# Designing a minibinder against Ilyop_1521

The surface this binder covers on the UPF0102 protein Ilyop_1521, from Fusobacteriaceae, spans a group of strands, their neighbouring loops and the side of a helix. It mixes aromatic rings, charged side chains and exposed backbone, and it extends to the target's C-terminal tail. The binder is a helical protein of 94 residues that meets this surface with its first and third helices.

Target sequence: MHNREKGDIYEAKALEFLKEQGYAFLEKNFRSKYGEIDIIVGKDEVTIFVEVKYRKSNRFGSGMDAVDTRKQRRIYLTAMKYIQEKNLKDAEFRFDLISFDREELIWNRNVIWGDSIGF

Starting binder: GEEEARREAEVLLGQIRFMKGNLREKRKELTPEERRALARYGDRRIAFARRVVRAIREGDPDVTLADVREAFRALRAPARVARDGLPELVAQAR

Folding the sequences together gives this model.
């Protein structure tokens, strides 16, 4: 099974989890020249940009340890492109990570903050 | 110039909305004391940044690119405090 097919399965699981938490689906696999965002959901005037990761937990750190500053900046710029294209001028937003560690879903909210992006 | 300040003010506006989204979610895990301390600290800095954006959009000649960059710096402090500095901020408020 290709890594893409595994990623699609985990993205679907993450989206179903987010729907159970009351979030509405907005978009999946949104691309820009800067990068890609796996899942975009919304609730109560907040847009949440979600990264989905699958990791076997026997050799490496948490999913958060793998996200570097350069990737965070690319994700932020892609999110700004989405907001611009959808004319979401009043939306507040944040970035979350859903990671799967041996079938356990771990939801880390607020994984990117403005002071880490280098503006 | 004025054109650069306008471009930077739009970036700043995006950062304001980002900060507000981060803080909205962070508040859900805070005590009432922590919420009050963070609100006092963050709201002033967000309000300052919003005033700078508005002034640039309205063409206020006294507000420049330097003010926009100062507002960027002001917004970074609430992010750091909300993430890492709440115990110290709350202790100061008591």
């Amino acid at each position: 099974m290709h890594n893409r097919e595994k990623g699609d399965i985990y993205e679907a699981k993450a989206l179903e989890f987010l729907k159970e938490q009351g979030y509405a689906f907005l978009e999946k696999n949104f691309r820009s020249k800067y990068g890609e965002i796996d899942i975009i959901v919304g609730k109560d005037e907040v847009t949440i940009f979600v990264e989905v990761k699958y990791r076997k937990s026997n050799r490496f750190g948490s999913g958060m340890d793998a996200v570097d500053t350069r990737k965070q900046r690319r994700i932020y710029l892609t999110a700004m492109k989405y907001i611009q294209e959808k004319n979401l001028k009043d939306a507040e937003f944040r970035f979350d990570l859903i990671s799967f560690d041996r079938e356990e879903l771990i939801w880390n909210r607020n994984v990117i903050w403005g002071d880490s992006i280098g503006f | 110039g004025e054109e650069e300040a306008r471009r930077e003010a739009e970036v700043l506006l995006g950062q304001i909305r980002f900060m507000k989204g981060n803080l909205r979610e962070k508040r859900k895990e805070l005590t009432p004391e922590e919420r009050r301390a963070l609100a006092r600290y963050g709201d002033r800095r967000i309000a300052f940044a919003r005033r700078v954006v508005r002034a640039i959009r309205e063409g206020d000649p006294d507000v420049t690119l330097a003010d926009v960059r100062e507002a960027f710096r002001a917004l970074r402090a609430p992010a750091r405090v909300a993430r890492d500095g709440l115990p110290e901020l709350v202790a100061q408020a008591r």

All structures and outcomes here are computed, and none is measured. Each candidate is made from the best design so far, the incumbent, and compared with it.

## Phenylalanine 18 to asparagine

The binder's Phe18, in helix 1, nestles among target residues including Tyr76, Phe93, Phe95, Ile112 and Trp113. Putting asparagine here is predicted to make binding tighter.

Asn18 still touches the target's Tyr76 and Phe93, and it hydrogen-bonds to the backbone of Phe93 and Gly114. Satisfying those polar groups may be worth more than the lost packing. This candidate becomes the incumbent.

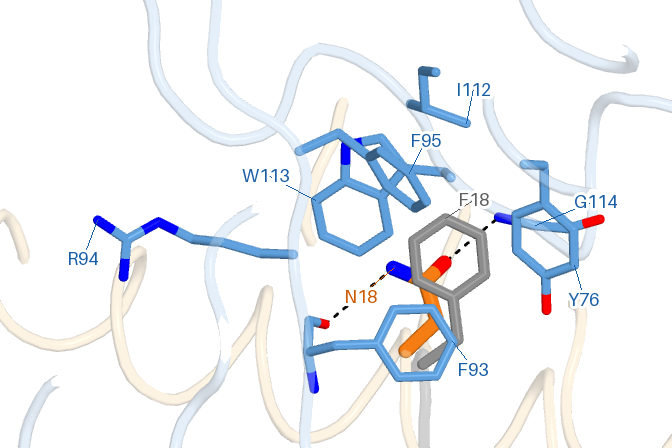
Phenylalanine 18 (gray) to asparagine (orange), with target residues including Tyr76, Phe93 and Gly114 in blue. In every panel, a dashed line is a polar contact in that particular model; the description keeps to bonds found in a majority of the models.

## Arginine 17 to valine

Next door, the binder's Arg17 lies along a target loop, hydrogen-bonding to the backbone of Leu88 and Ala91, while its own backbone pairs with that of Phe93. One would expect the valine variant to bind far more weakly than the incumbent.

No reliable binding arrangement emerges. A short, nonpolar side chain presumably cannot replace arginine's hold on the loop.

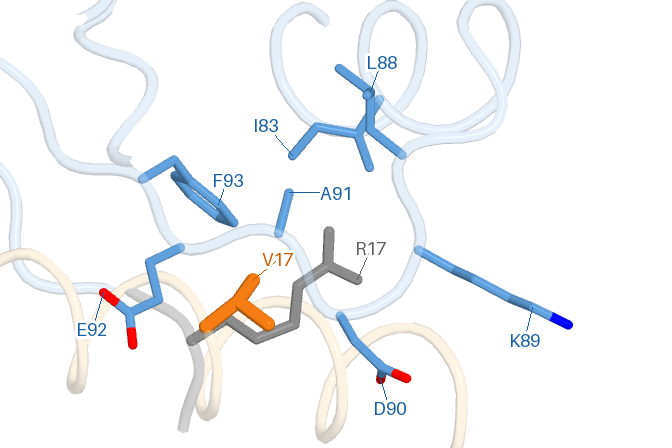
Arginine 17 to valine, beside the target's Leu88 through Phe93.

## Glutamine 15 to arginine

Gln15, in binder helix 1, rests against the target's Gly114 and Asp115. The prediction is that arginine here makes the design bind better.

Arg15 touches the target's Asp115 and Phe119 and hydrogen-bonds to the latter's backbone. A long, positive side chain plausibly suits this acidic chain end. Arg15 joins Asn18 in the incumbent.

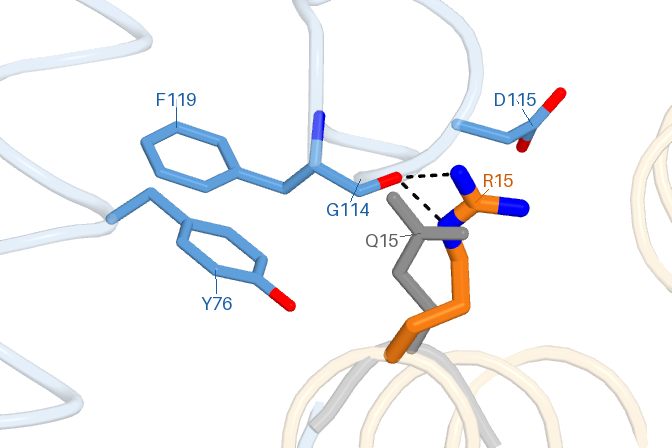
Glutamine 15 to arginine, with the target's Gly114, Asp115 and Phe119.

## Asparagine 18 to methionine

This substitution replaces the binder's amide that bonds to the target backbone at Phe93 and Gly114. With methionine in place, predicted binding falls.

Met18 adds contact with the target's Phe95 and Trp113 but loses those hydrogen bonds, apparently a poor trade.

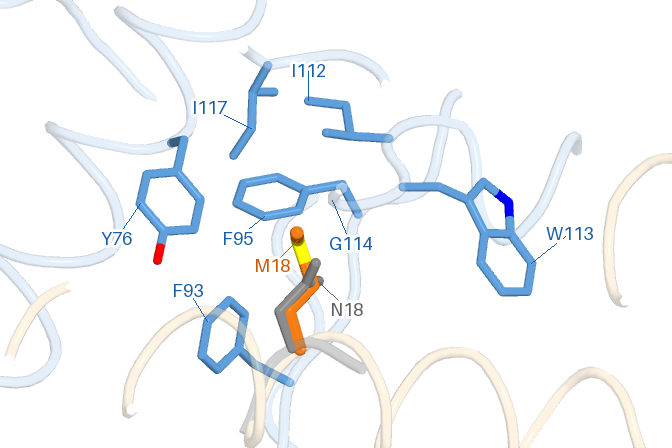
Asparagine 18 to methionine, among the target's Tyr76, Phe93, Phe95 and Trp113.

## Asparagine 22 to serine

A turn further along helix 1, the binder's Asn22 hydrogen-bonds to the target's Asn110 and sits against both it and Trp113. Introducing serine is expected to make binding weaker.

Ser22 keeps the hydrogen bonds and the tryptophan contact but no longer fits snugly against the target's Asn110. Asparagine's extra reach seems to matter.

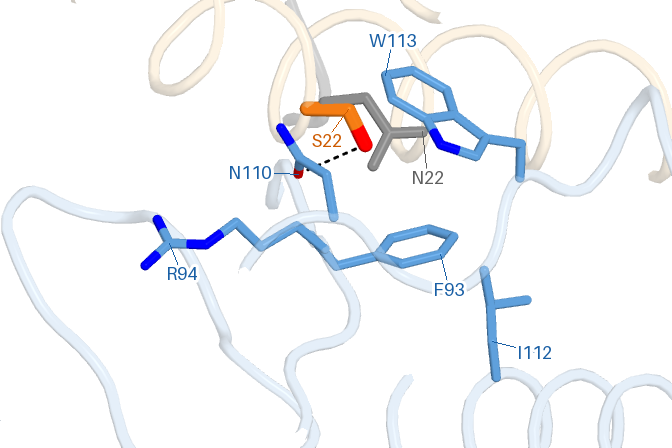
Asparagine 22 to serine, near the target's Asn110 and Trp113.

## Asparagine 22 to tyrosine

The same binder position, between the target's Asn110 and Trp113, now receives an aromatic ring. One would expect this variant to bind much more weakly than the incumbent.

The complex is too uncertain to read contacts from. The ring may be too large, which together with the serine result suggests a narrow size preference.

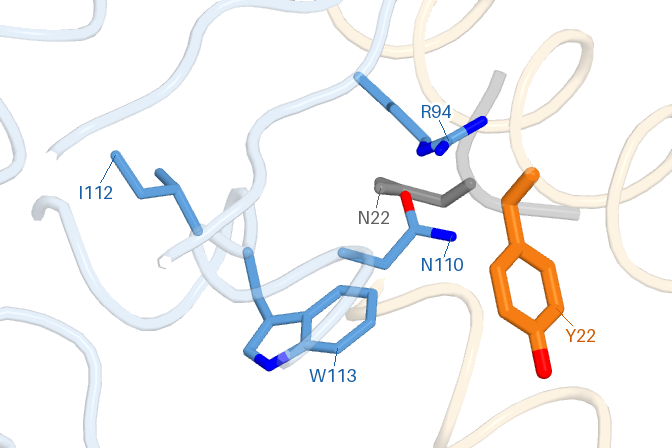
Asparagine 22 to tyrosine, with the target's Arg94, Asn110, Ile112 and Trp113.

## Asparagine 18 to phenylalanine

The binder's original ring returns, now alongside Arg15, in place of the asparagine bonded to the target's Phe93 and Gly114. By prediction, the reversal makes the design bind worse.

Phe18 recovers its broad hydrophobic contact but cannot make asparagine's hydrogen bonds. The binder's Arg15 and Arg17 also lose bonds to the target backbone, at Phe119 and Phe93 respectively. Polar pairing again appears to outweigh burial.

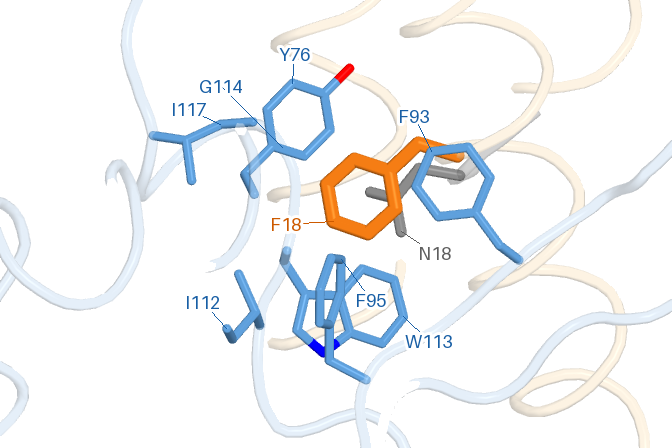
Asparagine 18 to phenylalanine, among the target's Tyr76, Phe93, Phe95 and Trp113.

## Arginine 15 to alanine

The binder's Arg15 reaches Asp115 and Phe119 in the target's tail. With alanine in place, predicted binding falls sharply.

Ala15 only grazes the target's Tyr76 and Gly114, and hydrogen bonds rearrange along helix 1. A new salt bridge from binder Glu8 to target Arg73 does not rescue it. Losing hold of the tail is the likely cost.

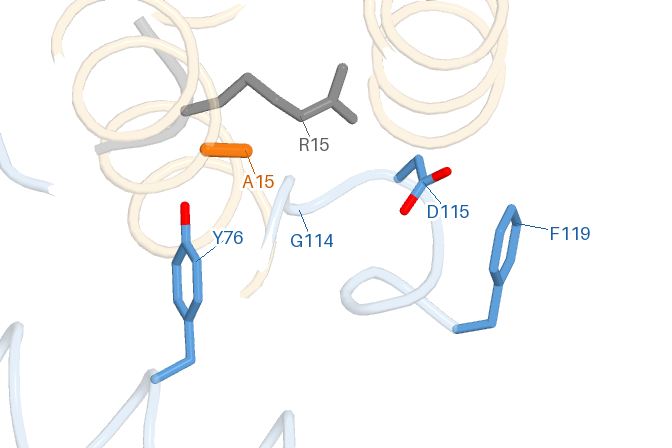
Arginine 15 to alanine, with the target's Tyr76, Gly114, Asp115 and Phe119.

## Glutamate 25 to histidine

Glu25, late in binder helix 1, forms salt bridges with the target's Arg94 and Arg109 and touches Asn110. Swapping in histidine is predicted to make binding weaker.

His25 merely leans on the target's Arg109, and the salt bridges vanish. This basic patch probably needs a negative charge, which histidine lacks.

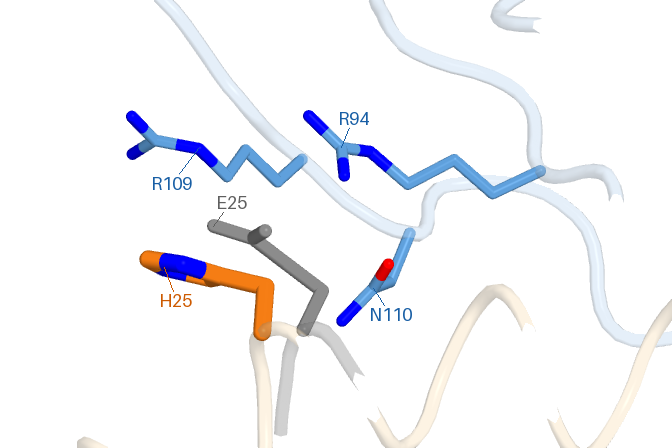
Glutamate 25 to histidine, facing the target's Arg94, Arg109 and Asn110.

## Glutamate 10 to phenylalanine, glycine 14 to leucine, asparagine 18 to lysine

In binder helix 1, Glu10 brushes the target's Met80, the Gly14 backbone bonds to target Tyr76, and Asn18 bonds to the target backbone. One would expect the triple variant to bind far more weakly than the incumbent.

The binder cannot be placed with confidence. Burying lysine's charge among aromatic rings could be responsible, but the three effects cannot be separated.

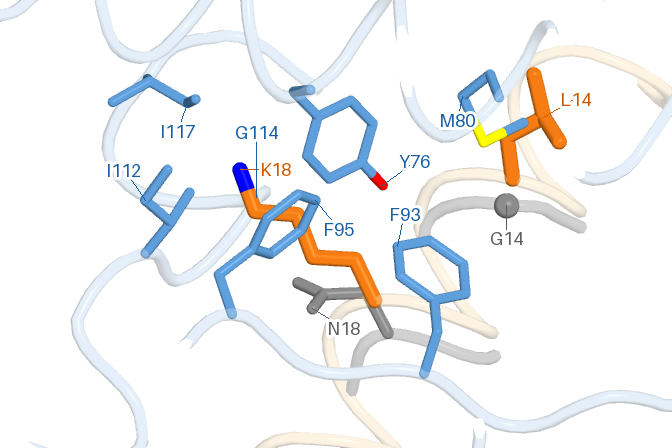
Asparagine 18 to lysine and glycine 14 to leucine, overlaid on the incumbent's pose near the target's Tyr76, Met80 and Phe93.

## Arginine 83 to alanine

In helix 3, the binder's Arg83 lies against the target's Trp113 and forms a salt bridge with Asp115. In the computed comparison, alanine makes the design bind much worse.

No dependable pose results. A methyl group offers neither charge nor much cover for the tryptophan, so Arg83 probably anchors this helix.

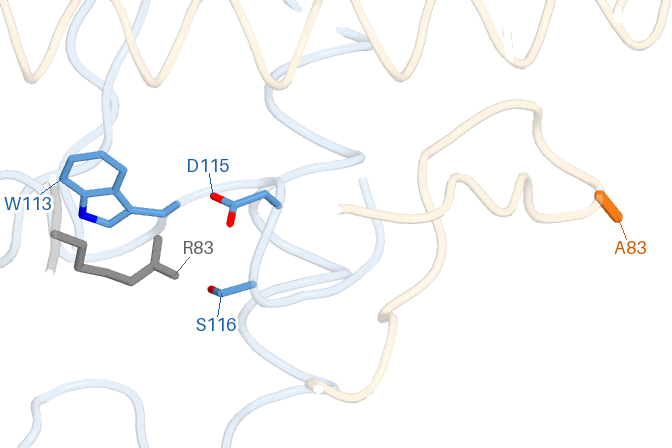
Arginine 83 to alanine, overlaid on the incumbent's pose with the target's Trp113, Asp115 and Ser116.

## Lysine 20 to arginine, arginine 35 to alanine, proline 78 to leucine

The binder's Lys20, in helix 1, forms a salt bridge with the target's Glu92. Binder residues Arg35 in helix 2 and Pro78 in helix 3 make no lasting contact with the target. With arginine, alanine and leucine in their respective places, predicted binding rises.

Arg20 keeps the salt bridge, and the other two stay off the interface. The binder's Met19 now meets target Trp113 and its Arg15 backbone bonds to target Tyr76, although some contacts go, including Asn18's bond to target Gly114. Arginine may pair better, or removing proline may steady helix 3, but the contacts do not settle the cause. All three substitutions enter the incumbent.

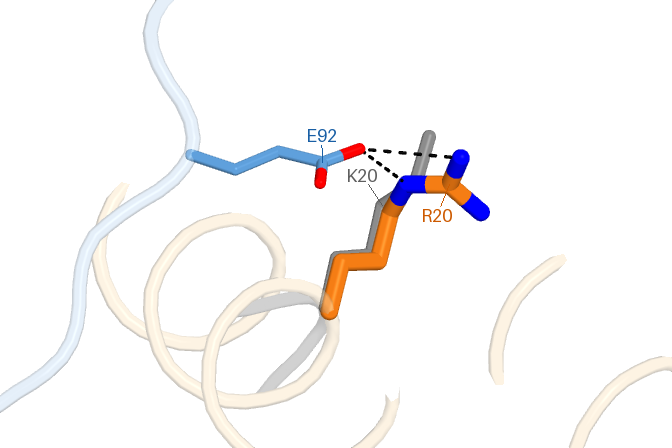
Lysine 20 to arginine, beside the target's Glu92.

## Methionine 19 to phenylalanine, arginine 24 to lysine, arginine 80 to tyrosine

In binder helix 1, Met19 touches target Trp113, while Arg24 touches target Val46 and pairs with Glu92. The binder's Arg80, in helix 3, skims target Asp115. Making these three substitutions is predicted to leave binding about the same.

Each new residue repeats its predecessor's contacts, which may explain the tie despite a few losses elsewhere. The incumbent stays.

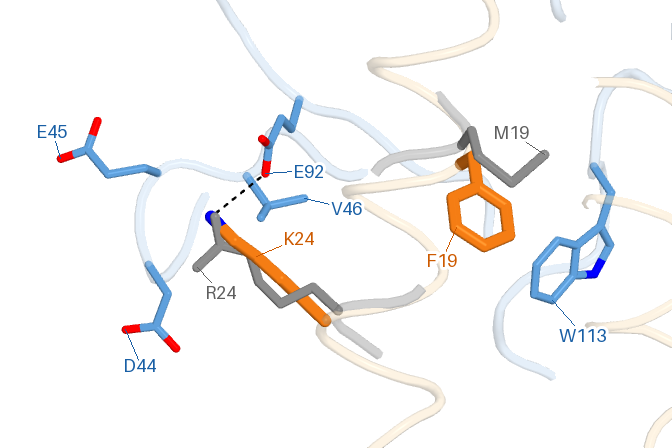
Arginine 24 to lysine and methionine 19 to phenylalanine, with the target's Val46, Glu92 and Trp113.

## Glycine 14 to leucine, arginine 15 to isoleucine, arginine 17 to valine

The binder's Gly14 and Arg15 bond through their backbones to target Tyr76, with Arg15 also reaching the tail, while Arg17 follows the target loop around Lys89. One would expect this more hydrophobic variant to bind far more weakly than the incumbent.

The new side chains find the target's Tyr76, Met80, Phe93 and Ile117, but the old residues' hydrogen bonds disappear, as does binder Arg20's salt bridge. Lost polar contacts are a likely cause, consistent with the result for valine 17 alone.

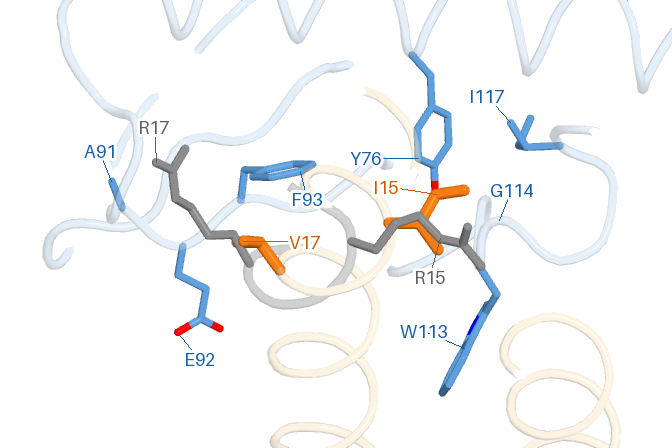
Arginine 17 to valine and arginine 15 to isoleucine, near the target's Tyr76, Phe93 and Ile117.

## Glutamate 25 to lysine, lysine 26 to tryptophan, arginine 80 to glutamate

The binder's Glu25 pairs with target Arg94 and Arg109. Its Lys26 hardly reaches target Asn110 and Trp113, and its Arg80 grazes target Asp115. Together, the substitutions are predicted to make the design bind far worse.

There is no trustworthy pose to inspect. Both charge reversals would bring like charges together, so repulsion is plausible, though no single substitution can be blamed.

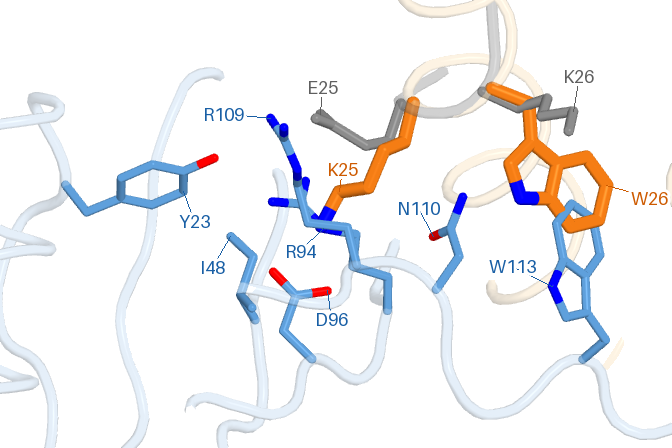
Glutamate 25 to lysine and lysine 26 to tryptophan, overlaid on the incumbent's pose with the target's Arg94, Arg109, Asn110 and Trp113.

## Asparagine 18 to tyrosine

The incumbent's Asn18 touches the target's Tyr76 and Phe93 and bonds to the Phe93 backbone. With tyrosine in place, predicted binding falls steeply.

Tyr18 packs widely and bonds instead to the target backbone at Ile112 and Gly114, while binder Gly14 and Arg15 lose their bonds to target Tyr76. The bulky ring may nudge helix 1 out of position.

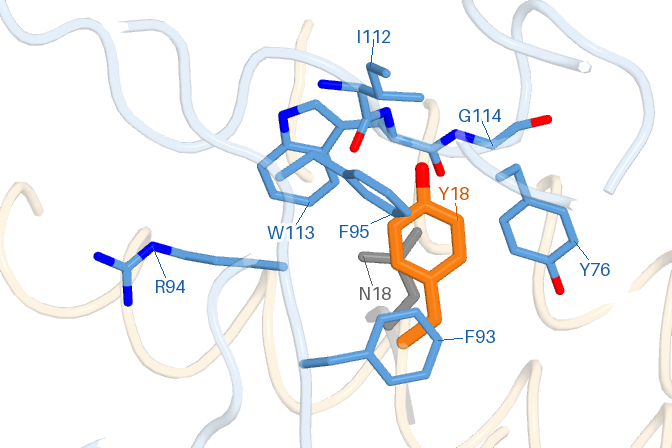
Asparagine 18 to tyrosine, with the target's Tyr76, Phe93, Ile112 and Gly114.

## Asparagine 18 to alanine

Here the same binder asparagine, bonded to target Phe93, is trimmed to a methyl group. Introducing alanine is expected to make binding weaker.

Ala18 still touches the target's Tyr76 and Phe93 but lacks the hydrogen bond, further evidence that this bond underlies asparagine's advantage.

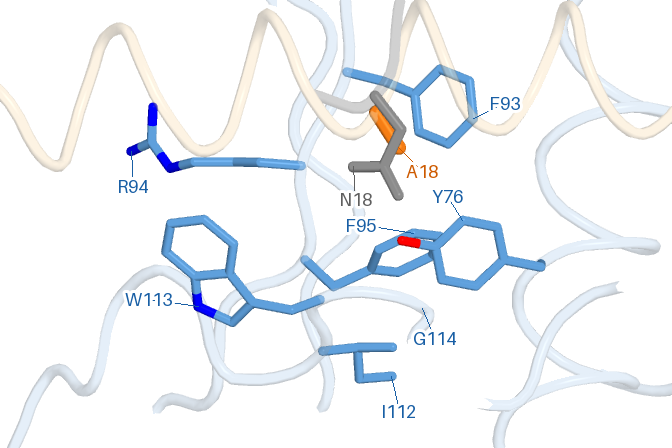
Asparagine 18 to alanine, with the target's Tyr76, Phe93 and Phe95.

## The resulting design

The best design carries glutamine 15 to arginine, phenylalanine 18 to asparagine, lysine 20 to arginine, arginine 35 to alanine and proline 78 to leucine. It is predicted to bind far better than the start, with a confidently modelled interface.

Final binder: GEEEARREAEVLLGRIRNMRGNLREKRKELTPEEARALARYGDRRIAFARRVVRAIREGDPDVTLADVREAFRALRALARVARDGLPELVAQAR

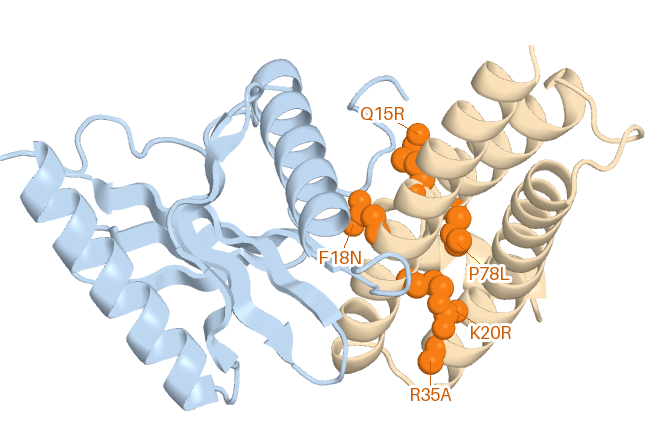
The final complex, with the target pale blue, the binder pale orange and the side chains that differ from the start as orange spheres.

## What this target wants

The predictions favor a first helix that hydrogen-bonds to the target's backbone, even amid aromatic rings. At binder position 18, asparagine, bonded to target Phe93, outperforms phenylalanine, methionine, tyrosine and alanine. They also favor arginine at 17 along the loop before target Phe93, arginine at 15 toward the tail, and a medium-sized amide at 22 beside target Asn110 and Trp113.

Around this core, the favored charges are complementary: binder Glu25 for target Arg94 and Arg109, positive residues at binder positions 20 and 24 for target Glu92, and binder Arg83 for target Trp113 and Asp115. Binder positions 19, 24 and 80 appear to allow some variation, judging by one combined candidate. The predictions argue against shortening the arginines at 15, 17 and 83, removing the negative charge at 25, or putting large rings at 18 or 22.